# Minibinder substitutions against a Glutamicibacter NYN domain-containing protein

The starting design was a 64-residue minibinder that lay along an exposed strand of the target, an NYN domain-containing protein from Glutamicibacter.

Target sequence, possibly one domain of the protein: MNTANRTLHLIDLENQLGTGCIKADEITKFMALYRDVTHMQETDHVIIAVSSSAGLLELAMAGTTPYRYLHKSGKDGADHELQNVMLLENIAERFDRIVLASGDGGFVDAVLALGQEGAYVTVVGRTGHISKRLQLVARSMIELPIYDIERLAA

Starting design: HSTPQELIERQVAVILGEASMAEGRRVVAEMRAAEARGIDLNFTMTIEYDPDTGKPTVEWERLN

A model of the two together, with the target as the first chain:
Amino acid sequence: MNTANRTLHLIDLENQLGTGCIKADEITKFMALYRDVTHMQETDHVIIAVSSSAGLLELAMAGTTPYRYLHKSGKDGADHELQNVMLLENIAERFDRIVLASGDGGFVDAVLALGQEGAYVTVVGRTGHISKRLQLVARSMIELPIYDIERLAA
Amino acid sequence: HSTPQELIERQVAVILGEASMAEGRRVVAEMRAAEARGIDLNFTMTIEYDPDTGKPTVEWERLN
Repeated sequence: MNTANRTLHLIDLENQLGTGCIKADEITKFMALYRDVTHMQETDHVIIAVSSSAGLLELAMAGTTPYRYLHKSGKDGADHELQNVMLLENIAERFDRIVLASGDGGFVDAVLALGQEGAYVTVVGRTGHISKRLQLVARSMIELPIYDIERLAA
Repeated sequence: HSTPQELIERQVAVILGEASMAEGRRVVAEMRAAEARGIDLNFTMTIEYDPDTGKPTVEWERLN
């Protein structure tokens, strides 16, 4: 039996790009960098969340890759939707590895809970923008160079 | 051929599971009108793709 690890990616696009004013070409460049840095496989599951309506429209412009997309308006809407997945969808039973692309400290309790359930949780975020508390509870961490996003999309 | 605005409207219609450009235009116009007035249009949306057909399913709810 193939024992390949199943991986779920939980991506807060606005957090990763450092702005709520995201553009479709920036999304495309970020996803290329993200796939490379995380060694994302075609069999990996991907959930992308945004909190702004402008971001949702730009995400639609970037393409219709058949990922799972979540939107919730309001302060921390994307965080809230991703935390619902982490806490309510039994993802530690379904996935061996969970990659959280957010540096927000609001995820500390969810990351800790998943780790206690046996999931290997990696946090991905911009250099200098990953909460110290989040770094302490994650199993591993990947830092993205902010200024290189445009160069690496090529 | 298609202008950048028309491409956006088409993509939104696909994501919302609508058959026509008219509905895509309406949703985009509503979103942009709220943004232009500094009013956040509050809503939730979930988009998933049927693994058998590839067709998107959309749940959408306006909150305000």

The binder's first strand paired with the target's, its F43, M45 and I47 making backbone hydrogen bonds to target S73, H71 and Y69, respectively. Binder E48 formed a salt bridge with target R68, while binder M45 and I15 reached L56 and A60 on a neighboring target helix. All structures and outcomes here were computed, and none was checked by experiment.

## M31S/N42T/I47F

In the binder, second-helix M31 had no steady contact, loop residue N42 rested against target S73, and strand residue I47 against target Y69. With M31S/N42T/I47F in place, the target was predicted to be engaged worse than by the starting design, which remained the running best. The variant had no reliable pose, and no single substitution could be blamed.

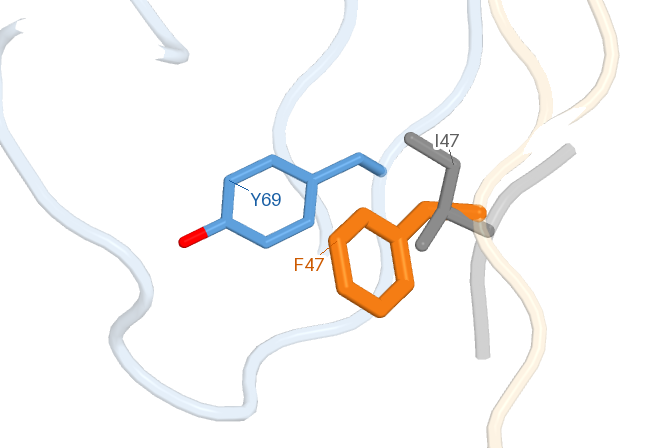
I47F near target Y69, overlaid on the earlier pose, with the old side chain gray, the new one orange and target residues blue. Throughout, dashed lines are the polar contacts of just the one model drawn; only those that persist from model to model count as bonds in the text.

## T44Y

Binder T44, in the pairing strand, lay against target K72. T44Y likely disfavored complex formation and was dropped. No dependable placement emerged; tyrosine may have been too bulky beside the paired strands.

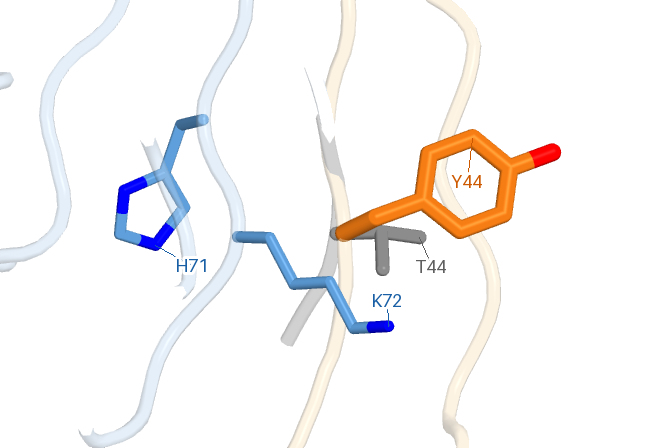
T44Y with target H71 and K72.

## Q11E

Q11, in the binder's first helix, made no lasting target contact. When Q11E was introduced, the predicted verdict for binding was impairment, and glutamine stayed. The pose became uncertain, possibly because a charge was unwelcome near the target's largely nonpolar helix face.

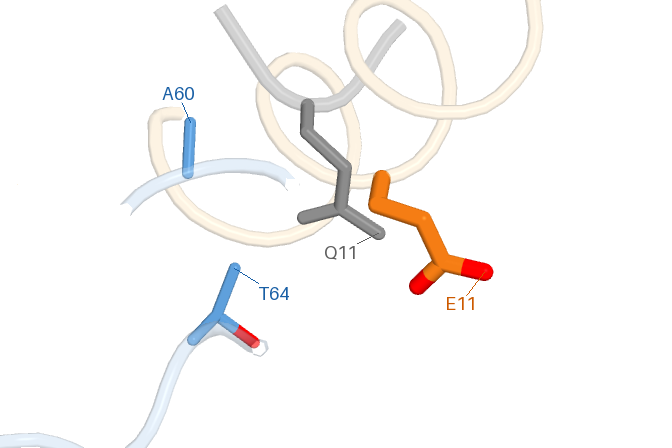
Q11E overlaid on the earlier pose, with target A60 and T64.

## Q11M/N42G/M45R

Binder Q11 had no stable partner, N42 touched target S73, and M45 met target L56 while bonding to the H71 backbone. With Q11M/N42G/M45R in place, modelled engagement improved, and this became the running best.

The pose shifted. Binder M11 settled against target L56 and L57, G42 only grazed S73, and R45 kept methionine's contacts. Binder V14 and V27 gained target L57 and binder M21 gained target M61, while binder I15 lost its hold on A60. Wider hydrophobic coverage of the target helix plausibly helped, though the substitutions' shares could not be separated.

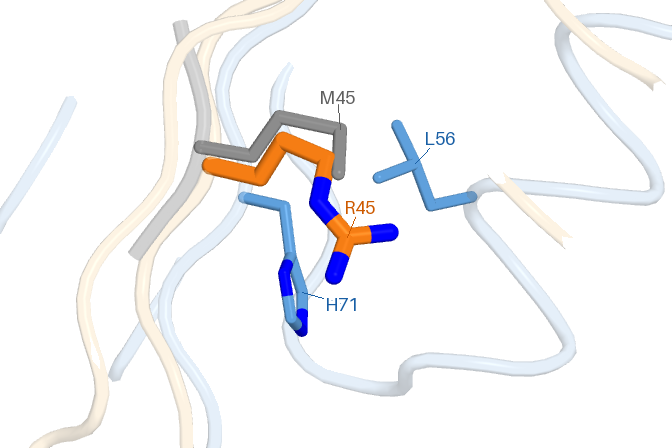
M45R with target L56 and H71.

## V14W

V14, in the binder's first helix, leaned on target L57 and M61. V14W likely left complex formation about unaffected and was not kept. Tryptophan additionally reached target A60, and binder E35 and L41 picked up target S53, but binder F43 and T44 lost side-chain contacts. Gains and losses may have cancelled.

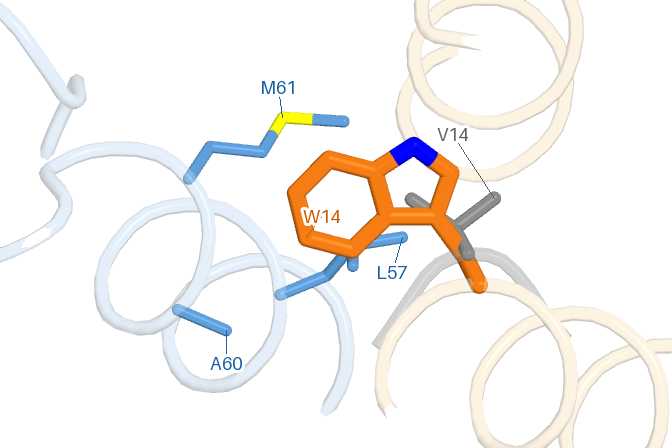
V14W with target L57, A60 and M61.

## I15V/L41Y/T44S

Binder I15, in the first helix, skimmed target L57 and A60, loop residue L41 skimmed S53 and S73, and T44 met K72. When I15V/L41Y/T44S was introduced, the predicted verdict was severe impairment, and the variant was discarded. No trustworthy pose remained to explain it. Threonine 44 had now been replaced in two poorer variants, although here it shared suspicion with two other changes.

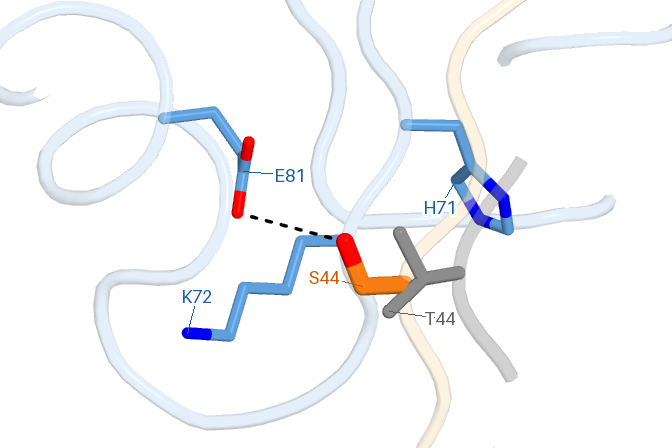
T44S with target H71, K72 and E81.

## V27E

V27, in the binder's second helix, sat against target L57. With V27E in place, the target was predicted to be engaged worse than by the running best, so valine stayed. The binder had no well-defined placement, probably because burying a carboxylate against leucine costs hydration without supplying a polar partner.

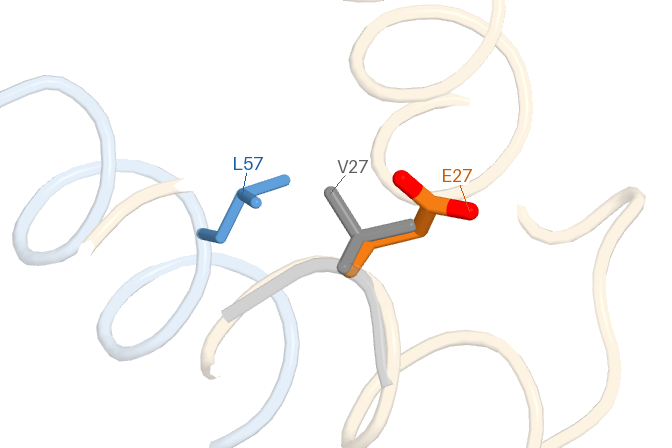
V27E with target L57.

## P4K/M21F/V28I

Binder P4, early in the first helix, had no regular contact; in the second helix, M21 touched target M61 and V28 touched L57 and E58. P4K/M21F/V28I likely made little difference to complex formation and was set aside. K4 found no partner, while F21 and I28 kept their predecessors' contacts, suggesting room for larger hydrophobic groups. Binder R45 gained side-chain contacts with target H71 as binder F43 lost its own with S53 and H71.

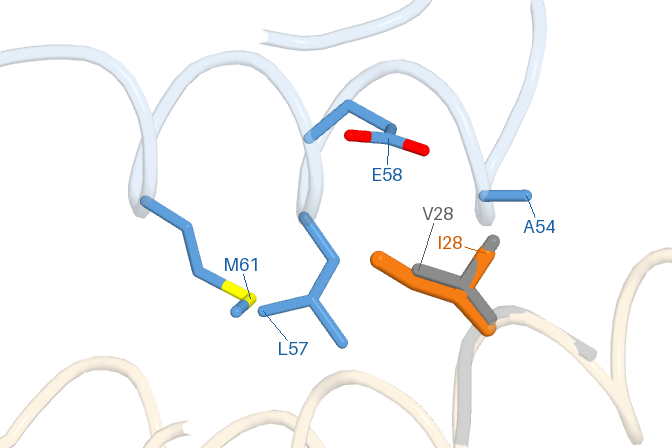
V28I with target A54, L57, E58 and M61.

## R25Y

R25, in the binder's second helix, only brushed target M61. When R25Y was introduced, the predicted verdict was strong impairment, and arginine was retained. The variant could not be placed reliably, a loss that so marginal a contact did not explain.

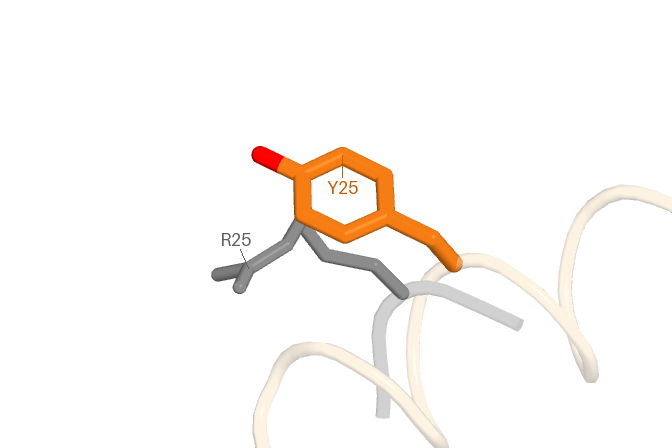
R25Y overlaid on the earlier pose, with no target residue close enough to draw.

## M31L

In the running best, binder M31 lay against target S53 and A54, at the start of the target helix. With M31L in place, predicted engagement was better, making this the new running best. Leucine kept both contacts, binder M11 gained target S53, and binder E35 formed a hydrogen bond to target S52. The shorter, less flexible side chain may have seated the helix more snugly against these small residues.

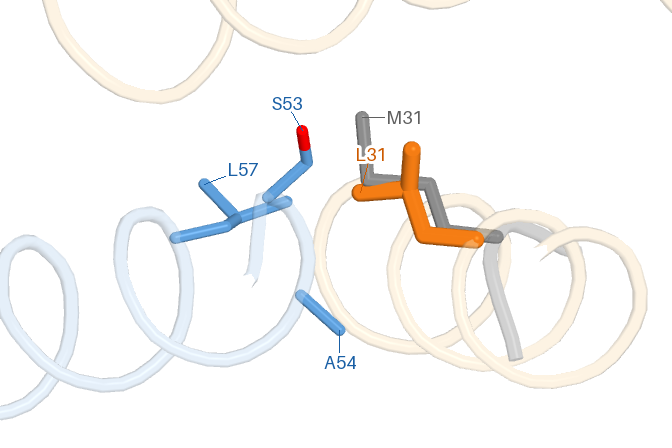
M31L with target S53, A54 and L57.

## L63A

L63, in the binder's C-terminal tail, touched target K72. L63A likely left complex formation essentially unchanged and was not adopted. Alanine lost that contact; binder E35 also lost its bond to target S52, and binder E48 its close fit against R68. The tail contact therefore seemed peripheral.

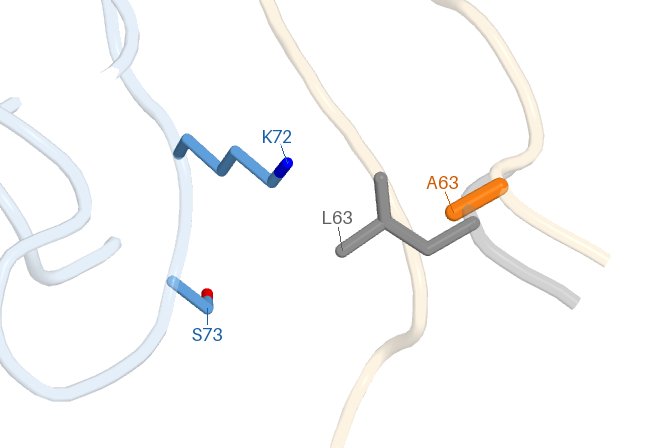
L63A with target K72 and S73.

## E48V

Binder strand residue E48 lay along target R68 and formed a salt bridge with it. When E48V was introduced, the predicted verdict was no real change, and the running best stood. Valine made no steady contact, and the bond from binder E35 to target S52 disappeared. The salt bridge apparently added little, as is common for ion pairs competing with water.

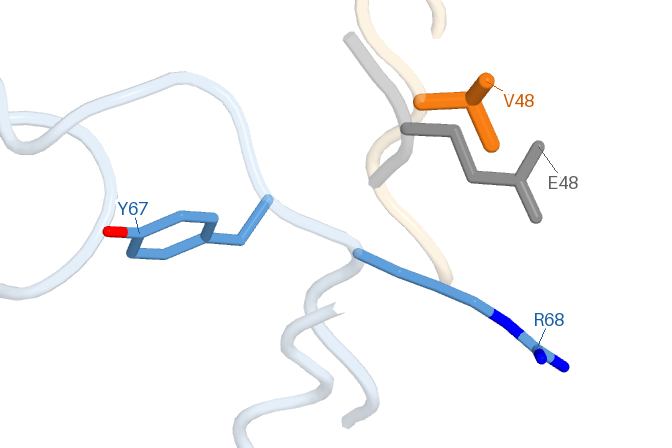
E48V with target Y67 and R68.

## E48Q

This variant replaced the same partner of target R68 with its neutral amide counterpart. With E48Q in place, the target was predicted to be engaged about as well as by the running best, which was kept. Glutamine still rested on R68 without a salt bridge, and binder E35 again released target S52. The charge again looked dispensable.

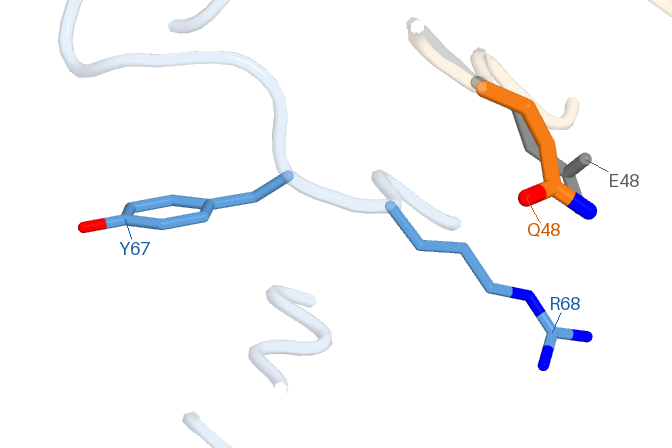
E48Q with target Y67 and R68.

## D40N/I47F/E48S

Binder loop residue D40 grazed target S73 and G74, I47 contacted L56 and Y69, and E48 paired with R68. D40N/I47F/E48S likely disfavored complex formation and was dropped.

N40 remained marginal, and S48 only brushed target Y67, R68 and Y69. F47 kept its contacts and backbone bond and added target A60, while binder Y49 gained T64. More contact thus did not mean a better prediction. Given the tolerance at position 48, crowding by F47 was a plausible cause, but that substitution was never tested alone.

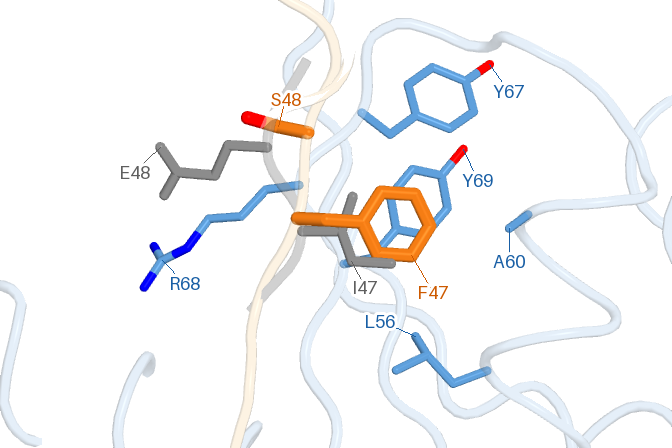
I47F and E48S with target L56, A60, Y67, R68 and Y69.

## V28I

Binder V28, which touched target L57 and E58, was now changed by itself. When V28I was introduced, the predicted verdict was about the same binding, so valine remained. Isoleucine kept both contacts, binder R32 gained a salt bridge with target E58, and the binder's G42 backbone bonded to S73. Either branched residue appeared sufficient.

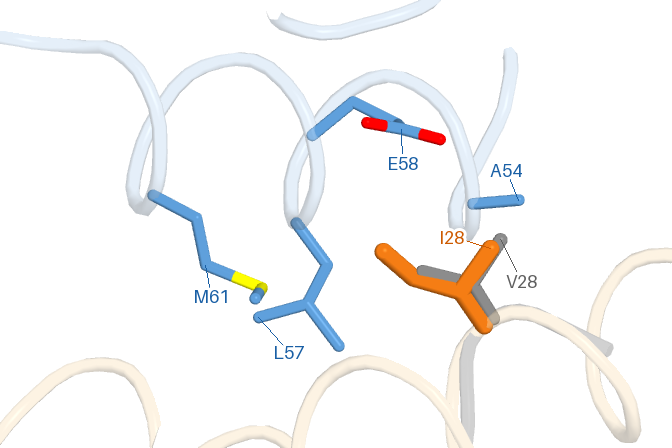
V28I with target A54, L57, E58 and M61.

## R45M

Binder R45 lay against target L56 and H71, hydrogen-bonding to H71 through both backbone and side chain. With R45M restoring the original residue, predicted engagement was far better, and this became the running best.

Methionine kept L56 and the backbone bond but gave up the side-chain contacts with H71. Binder I15 and L31 gained target L57, and binder E35 bonded to S53. Removing a charge beside L56 probably let the hydrophobic surfaces close together. In hindsight, Q11M/N42G/M45R may have prevailed despite its arginine.

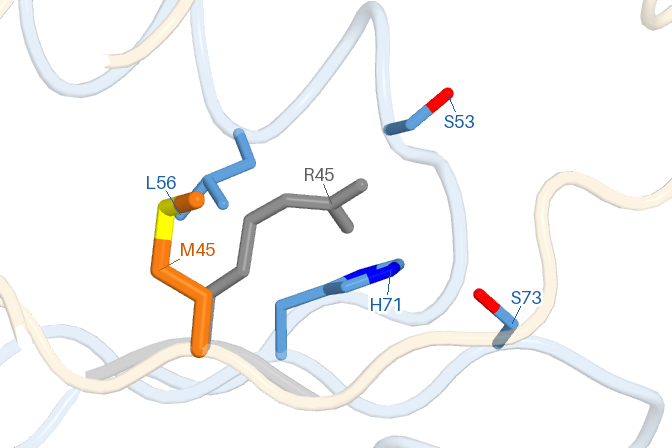
R45M with target S53, L56, H71 and S73.

## L31R/E35Q/D40Q

Binder L31 covered target S53, A54 and L57, and D40 skimmed S73 and G74. Binder E35, in the second helix, hydrogen-bonded to target S52 and S53 and to the backbone of S53 and A54. L31R/E35Q/D40Q likely disfavored complex formation strongly and was discarded.

R31 touched and bonded to S53 alone, while Q35 and Q40 held no steady contacts. Binder I15, R32 and G42 lost their links to target L57, C21 and S73, respectively. A carboxylate suits the free backbone NH groups at a helix start, so losing both that cap and leucine's cover could account for the result, though neither was isolated.

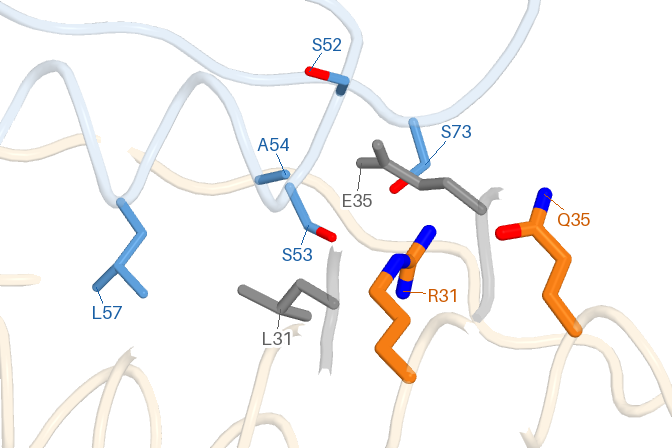
L31R and E35Q with target S52, S53, A54, L57 and S73.

## F43A

Binder strand residue F43 rested on target S53 and H71 and bonded to S73 through its backbone. When F43A was introduced, the predicted verdict was little change, and phenylalanine stayed. Alanine preserved the backbone bonds. Binder D40, L41 and M45 gained target S73, S53 and H71, respectively, although binder L31 lost L57. Neighbors seemingly compensated for the missing ring.

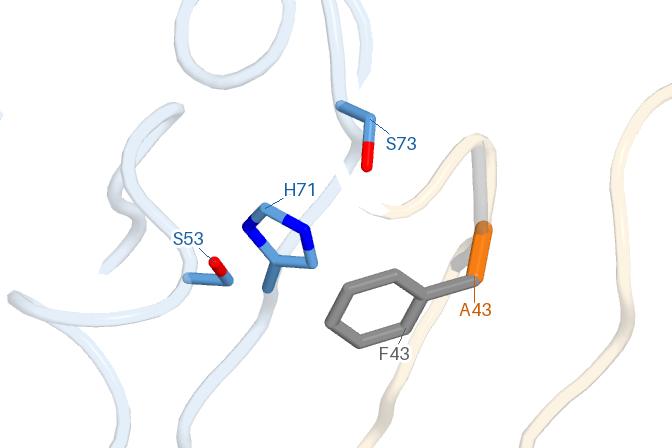
F43A with target S53, H71 and S73.

## R25Y

Binder R25 still made only glancing contact with target M61. With R25Y in place, modelled engagement matched the running best, and the substitution was not kept. Tyrosine now lay against M61. The same change had been very damaging before M31L and R45M, so its effect apparently depended on the background; the later interface may have been harder to unsettle.

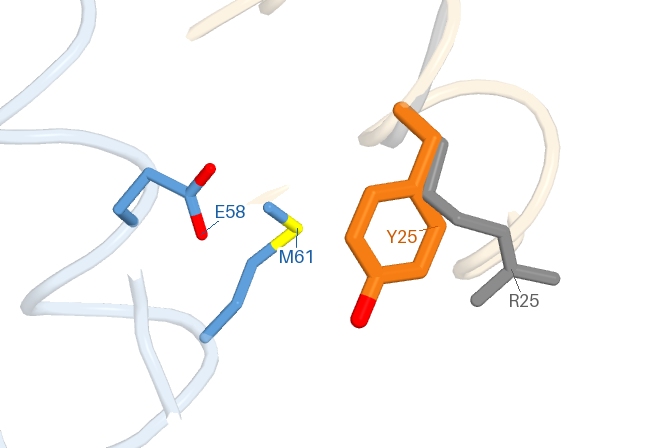
R25Y with target E58 and M61.

## The final design

The best design overall carried Q11M/M31L/N42G. It was predicted to bind far better than the start, with a confidently modelled interface.

Final sequence: HSTPQELIERMVAVILGEASMAEGRRVVAELRAAEARGIDLGFTMTIEYDPDTGKPTVEWERLN

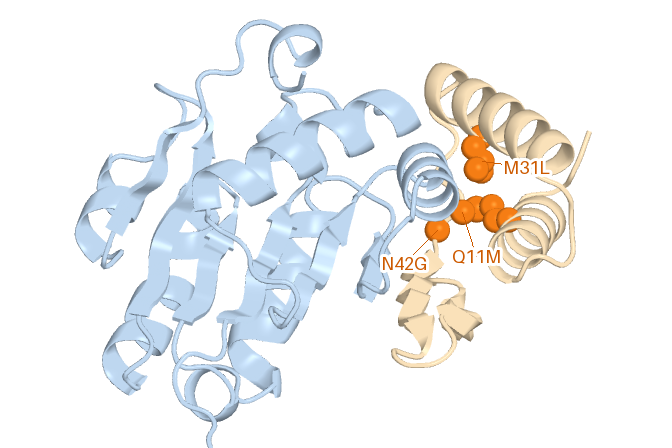
The final complex, with the target pale blue, the binder pale orange and side chains differing from the start as orange spheres.

## What this target wants

The predictions favored backbone pairing of binder positions 43, 45 and 47 with target S73, H71 and Y69, combined with hydrophobic cover over target L56, L57 and M61. Binder M11, V14, I15, M21, V27, V28 and L31 supplied that cover from the helices, and M45 and I47 from the strand. The clearest single preferences were methionine over arginine at 45 and leucine over methionine at 31. Binder E35, capping the target helix at S52 to A54, and T44, beside target K72, looked worth keeping, as did G42, though its effect was never isolated.

The predictions disfavored charge near the hydrophobic patch, as with glutamate at binder positions 11 and 27 or arginine at 45, and also tyrosine at 44. Arginine at 31 and phenylalanine at 47 were suspect only from combined changes. Binder positions 14, 28, 43, 48 and 63 tolerated the single substitutions tried, but neither extra bulk at 14 and 28 nor the salt bridge to target R68 brought a clear predicted advantage.